# Mutating a minibinder against diphthine synthase

The target is diphthine synthase (DPH5) from Nitrososphaerota.

Target sequence, possibly a single domain: MHFTESDAINVLTKCLDKPSDNSSKIKNISVQMIEKYVPMVRKALEDIRPLYNDSKEFQEVFENAELYINDAENFLKQGKDETAVLSIGYADGLVDALRIAKGIDPKM

Starting binder: SEREEEARRRLAARLAEIARIPPEEAFLPEVGILVGILYVLLDVEGVSAKELIAGFSEEEKRRIKEILEEVYDLSPPYMKKLAKEVLDAIDS

In silico complex, binder last:
Amino acid sequence: MHFTESDAINVLTKCLDKPSDNSSKIKNISVQMIEKYVPMVRKALEDIRPLYNDSKEFQEVFENAELYINDAENFLKQGKDETAVLSIGYADGLVDALRIAKGIDPKM
Amino acid sequence: SEREEEARRRLAARLAEIARIPPEEAFLPEVGILVGILYVLLDVEGVSAKELIAGFSEEEKRRIKEILEEVYDLSPPYMKKLAKEVLDAIDS
Repeated sequence: MHFTESDAINVLTKCLDKPSDNSSKIKNISVQMIEKYVPMVRKALEDIRPLYNDSKEFQEVFENAELYINDAENFLKQGKDETAVLSIGYADGLVDALRIAKGIDPKM
Repeated sequence: SEREEEARRRLAARLAEIARIPPEEAFLPEVGILVGILYVLLDVEGVSAKELIAGFSEEEKRRIKEILEEVYDLSPPYMKKLAKEVLDAIDS
């Protein structure tokens, strides 16, 4: 799974720029983003893991991806919505890098 | 090895792709992906920040700098450290 959530993040970013009551709206969008993408990124990470079973140098990448996913959930609980979304983007970026390193096209 | 060299080449190409996204089209997920790729190249593959940056055009360096500076305050500490390494290499 690649991070094509640009539409949802694009909406989140544009809501941050609006003069209206953005805080409740941004929180709702951020919650939806995290609830949707955390399981998707976790699954993508687990799906790629067997290709790296013999690669000790890449195990830290998996550990960091797991930390970023957990951090996204924790930042959301702390009210740090943009940092939460950025953290899940980082985890998806690590999955994307793992796919690229094996010559796997994230979109097919 | 040849596989490691090919993986580094693919990762650097993706990084350059993101660096060429026009500012009005770049969003937080693309920035996150950029930082994730930087982590793998610098910390796992062991590419020096200076060697990586030397492979980019001045426009790509400027764009990477803008992106990293824009998200720095939002980034968690471990991402800030990575961003700082790259920013220092660009500025040197």

All structures and binding outcomes here are computer predictions, with nothing measured in a lab.

## Round 1: Y78E

With Y78E in helix 5, the binder is predicted to bind much more tightly and becomes the incumbent, the design that later mutations build on. Tyr78 lay against target Tyr68 and hydrogen-bonded to Asp71. Glutamate keeps the Tyr68 contact but bonds to target Asn64, taking over from binder Tyr39. Packing also grows around target Leu86 and Tyr90, so the benefit may be partly indirect.

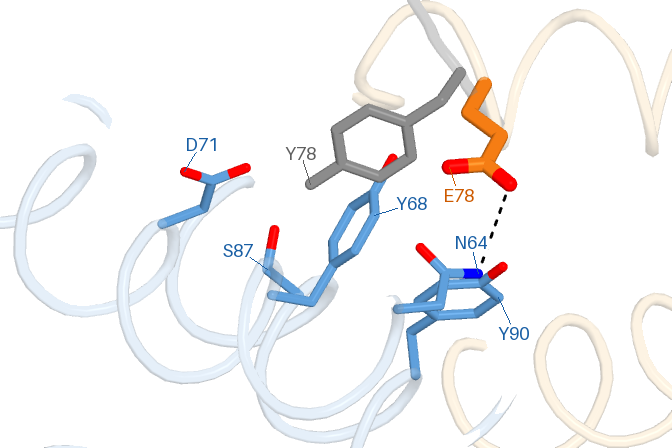
Y78E near Asn64, Tyr68 and Asp71, with the old side chain gray, the new one orange and target residues blue. The close-ups each come from a single predicted structure, whose polar contacts are dashed; some don't hold up in repeat predictions, and the text doesn't count them.

## Round 2: E30R

E30R, in helix 2, comes out far behind in the prediction. Glu30 only grazed target Met1 and Phe3, and arginine finds no lasting partner. The binder shifts, losing hydrogen bonds to target Gly89 and Asn64, which suggests that the charge reversal disturbs docking as a whole.

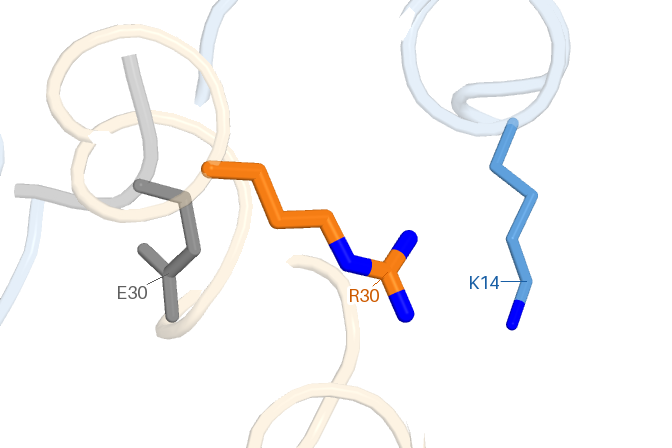
E30R near target Lys14, with the old binder overlaid on the new pose.

## Round 3: E25W

The loop mutant E25W is predicted to bind more weakly. A faint contact with target Asn10 gives way to equally faint ones with Glu5, Ala8 and Leu12, while binder Val71 gains packing against target Leu86. These contacts don't explain the setback.

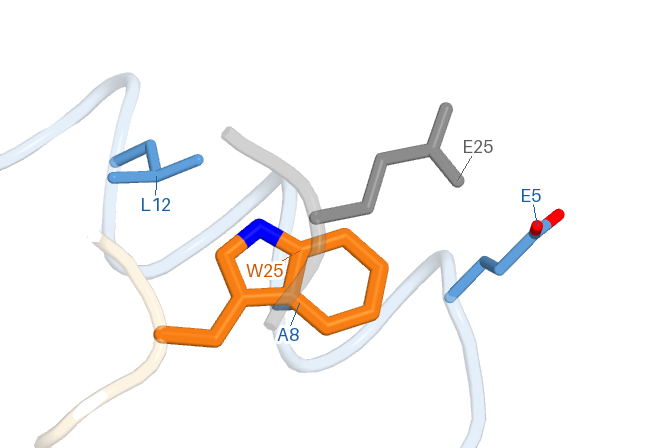
E25W near target Glu5, Ala8 and Leu12, with the old binder overlaid on the new pose.

## Round 4: L74R

In helix 4, L74R is predicted to be very damaging. Arginine preserves leucine's packing against target Glu82 and its backbone hydrogen bond to Thr83, and even adds a salt bridge to Glu82. Housing a long, charged side chain here may cost more than that pairing repays.

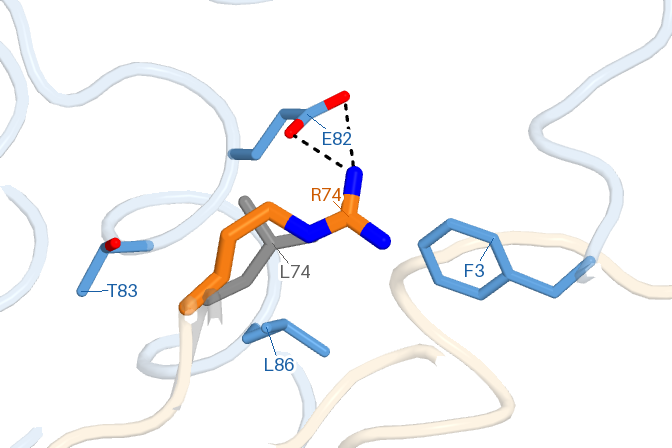
L74R beside target Glu82, Thr83 and Leu86.

## Round 5: S75N

S75N, in the loop after helix 4, falls far behind in the prediction. Serine only brushed target Leu86, whereas asparagine hydrogen-bonds to Tyr90. But the binder moves, and its neighboring Leu74 loses hold of target Glu82 and Thr83, apparently a poor trade.

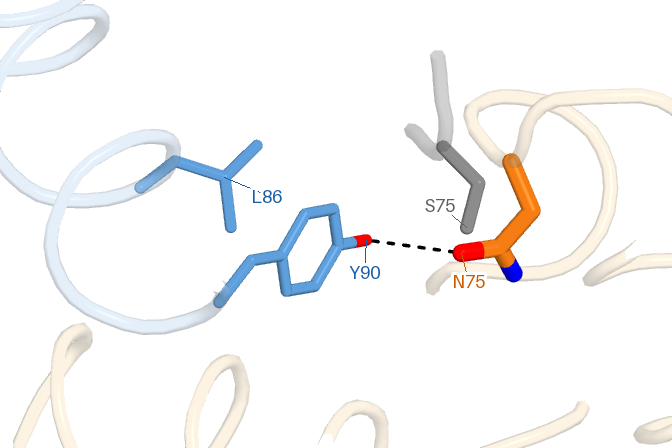
S75N with target Leu86 and Tyr90.

## Round 6: E25L and F27H

Together, the loop mutations E25L and F27H are predicted to weaken binding greatly. Both original residues skimmed target Asn10. The variant cannot be placed reliably, so its contacts are unknown, and neither mutation can be blamed alone.

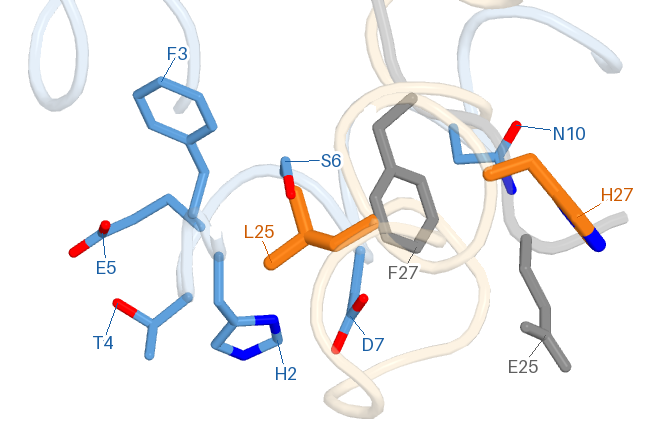
E25L and F27H, overlaid on the earlier pose, near target Phe3, Glu5 and Asn10.

## Round 7: G32V and E45F

Pairing G32V with E45F in helix 2 is predicted to be highly damaging. Both sites had only glancing contacts. Now Val32 presses against target Gly89, Tyr90 and Gly93, and Phe45 against target Phe58. The binder shifts, losing Arg14's salt bridge to target Asp96 and Leu28's packing against target Glu82 and Val85. Glycine may allow a closer approach between helices, though neither mutation is tested separately.

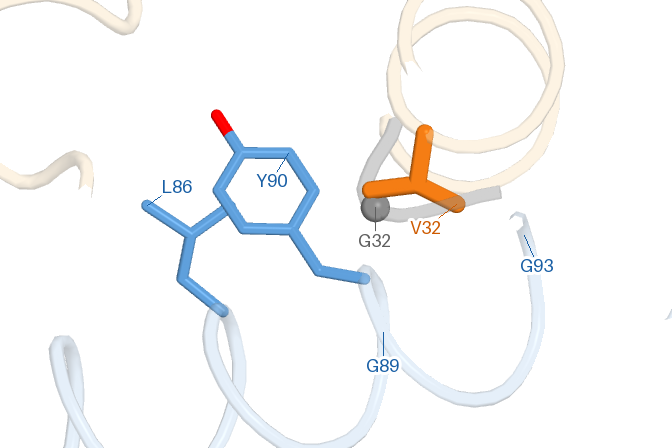
G32V facing target Gly89, Tyr90 and Gly93.

## Round 8: M79F

The helix 5 mutant M79F is predicted to bind far more weakly. Met79 nestles among target Tyr68, Leu86 and Tyr90, but phenylalanine yields no trustworthy binding arrangement. A rigid ring plausibly cannot fit where flexible methionine does.

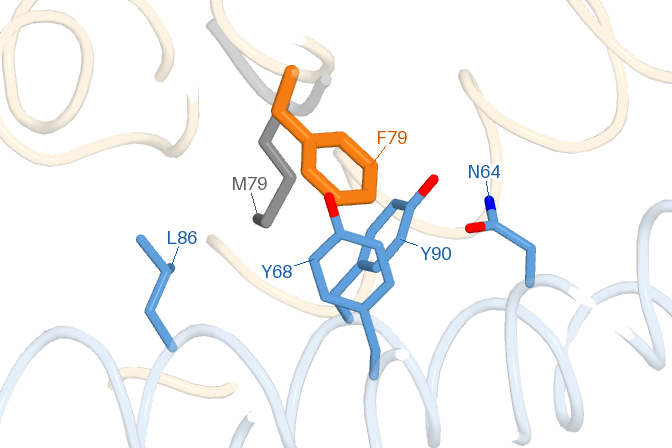
M79F, overlaid on the earlier pose, among target Tyr68, Leu86 and Tyr90.

## Round 9: E24R

E24R is predicted to be tolerated, with no clear gain. This loop position goes from scarcely reaching target Asn10 to having no stable contact, so its charge seems to matter little. The incumbent still carries only Y78E.

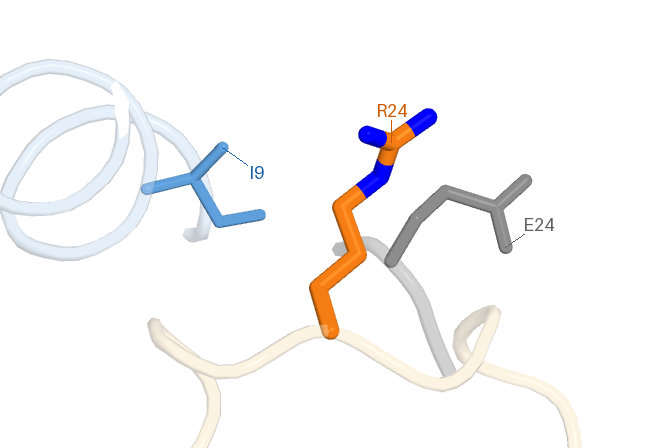
E24R near target Ile9, with the old binder overlaid on the new pose.

## Round 10: V35I and L74I

V35I and L74I together come out ahead in the prediction, and both join the incumbent. In helix 2, Ile35 rests against target Tyr90 as valine did. Ile74 retains leucine's contacts with target Glu82 and Thr83 and adds Leu86. A snugger hydrophobic fit is a reasonable explanation, but the credit belongs to the pair.

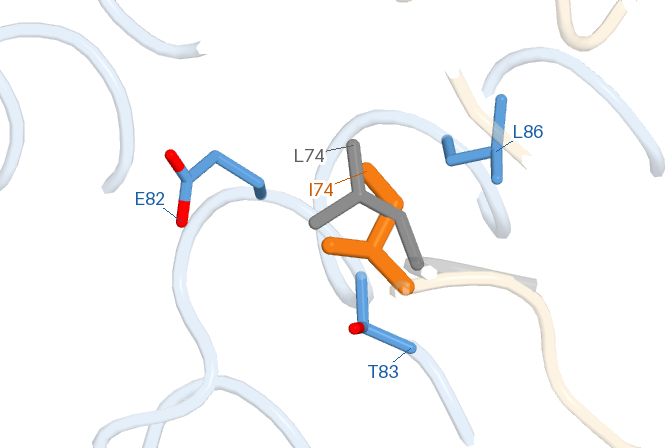
L74I beside target Glu82, Thr83 and Leu86.

## Round 11: Y39E and V40I

With Y39E and V40I in helix 2, the design is predicted to bind much more weakly. Tyr39 spanned target Val61, Asn64, Tyr90 and Leu94. Glutamate hydrogen-bonds to Asn64 and keeps Leu94 but gives up the rest. Ile40 adds target Leu94 to valine's contacts with Val61 and Ala97. Replacing a ring with a charge on this largely hydrophobic patch is a likely cost, although the mutations' effects can't be separated.

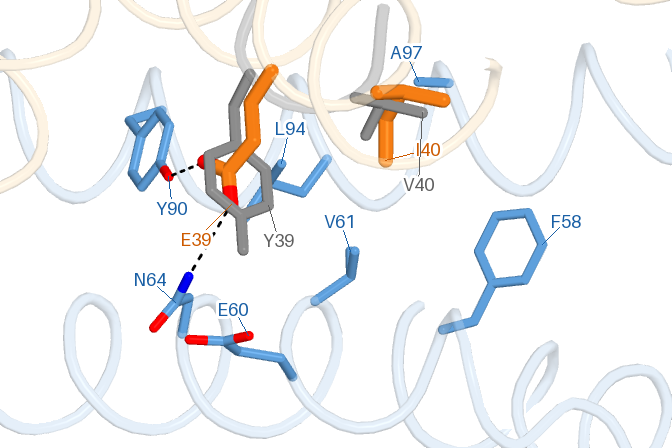
Y39E and V40I among target Val61, Asn64, Tyr90, Leu94 and Ala97.

## Round 12: A7I and P29F

A7I and P29F finish about level with the incumbent in the prediction and are not kept. In helix 1, Ile7 meets target Ala101 just as alanine did. In helix 2, Phe29 trades proline's contacts with target Phe3, Met33 and Val85 for Tyr37, Ile88, Gly89 and Asp92. The binder shifts, perhaps into a different but comparable fit.

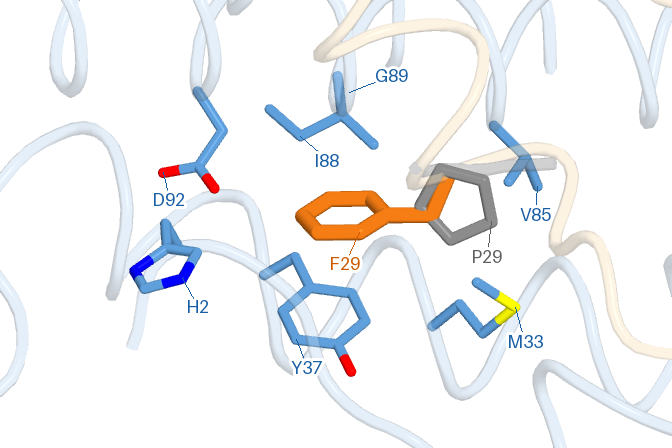
P29F near target Met33, Tyr37, Val85 and Ile88.

## Round 13: F27N

Predicted binding hardly changes with F27N, so the incumbent stays. The loop's phenylalanine lay against target Ala8, Ile9 and Asn10, while asparagine keeps only Ala8. Packing at this end of the target appears to contribute little.

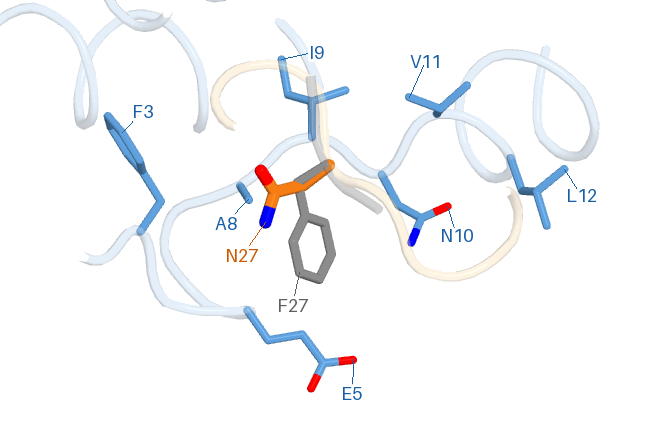
F27N near target Ala8, Ile9 and Asn10.

## Round 14: V31K

The helix 2 mutant V31K is predicted to bind more tightly and becomes the incumbent. Valine sat against target Leu86. Lysine only grazes it, and binder Val71 picks up packing there. That same Val71 contact accompanied a setback in round 3, so the contacts leave this gain unexplained.

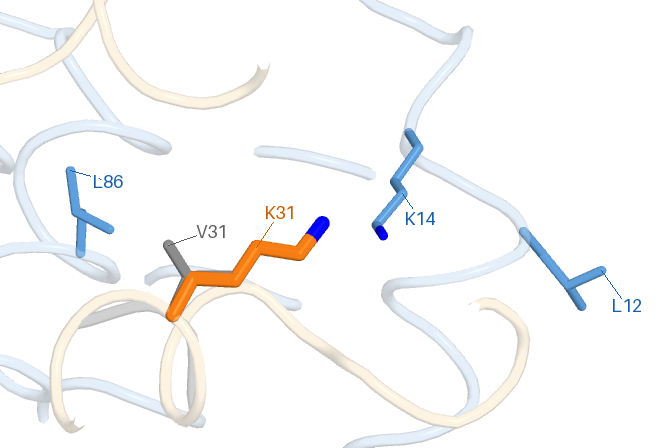
V31K with target Leu12, Lys14 and Leu86.

## Round 15: I35Y

I35Y is predicted to be roughly neutral and is not carried forward. Tyrosine keeps isoleucine's contact with target Tyr90 and also reaches Leu86. Meanwhile, binder Ile33 and Tyr39 lose packing against target Gly89 and Asn64, respectively, which may cancel the gain.

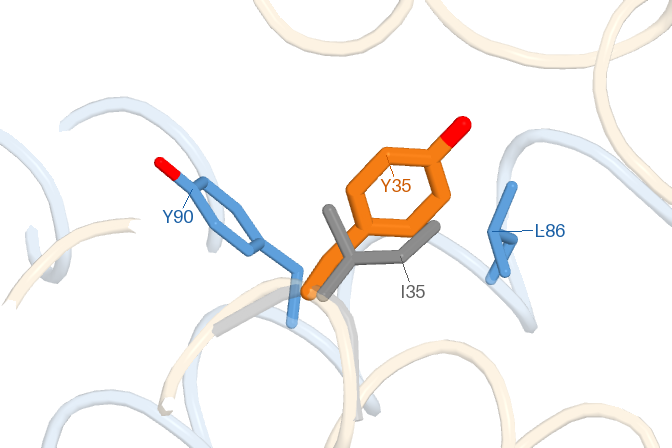
I35Y beside target Leu86 and Tyr90.

## Round 16: I74V

I74V comes out about even in the prediction, leaving the incumbent in place. The shorter valine loses target Leu86 but holds on to Glu82 and the backbone hydrogen bond to Thr83. Reaching Leu86 from here therefore seems dispensable.

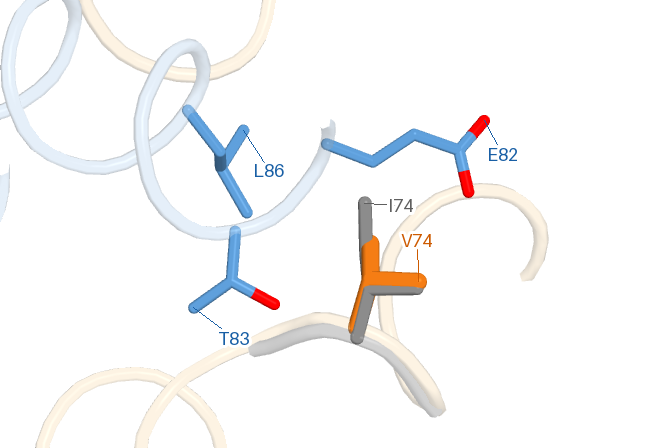
I74V beside target Glu82, Thr83 and Leu86.

## The final design

The best design emerges from round 14 and carries V31K, V35I, L74I and Y78E. It is predicted to bind far more tightly than the starting binder, with a confidently modelled interface.

Final sequence: SEREEEARRRLAARLAEIARIPPEEAFLPEKGILIGILYVLLDVEGVSAKELIAGFSEEEKRRIKEILEEVYDISPPEMKKLAKEVLDAIDS

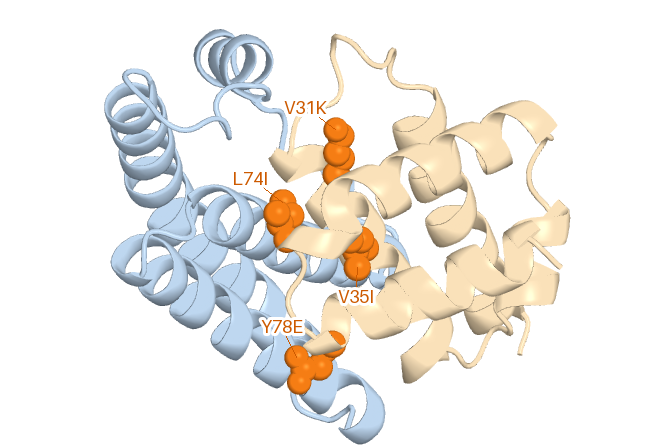
The final complex, with the target pale blue, the binder pale orange and the mutated side chains as orange spheres.

## What this target wants from a binder

The predictions favor hydrophobic packing along the target helix bearing Leu86, Tyr90 and Leu94. On the binder, that means flexible methionine at 79, isoleucine or tyrosine at 35, and probably an aromatic ring at 39. Position 74 suits compact isoleucine or valine, with its backbone bonded to target Thr83. Binder Leu11, Leu28, Ile33, Val40 and Val44 extend the modelled packing, and Arg14 pairs with target Asp96, though none is tested alone.

Polar side chains are favored at binder position 78, where glutamate hydrogen-bonds to target Tyr68 in the final model, and at 31, where lysine beats valine for unclear reasons.

The predictions argue against arginine at binder positions 30 and 74, tryptophan at 25, asparagine at 75 and phenylalanine at 79. Paired mutations also suggest caution about enlarging Gly32 or putting a charge at 39. Above all, they favor preserving the overall fit, since a new salt bridge or hydrogen bond can still come with much weaker predicted binding.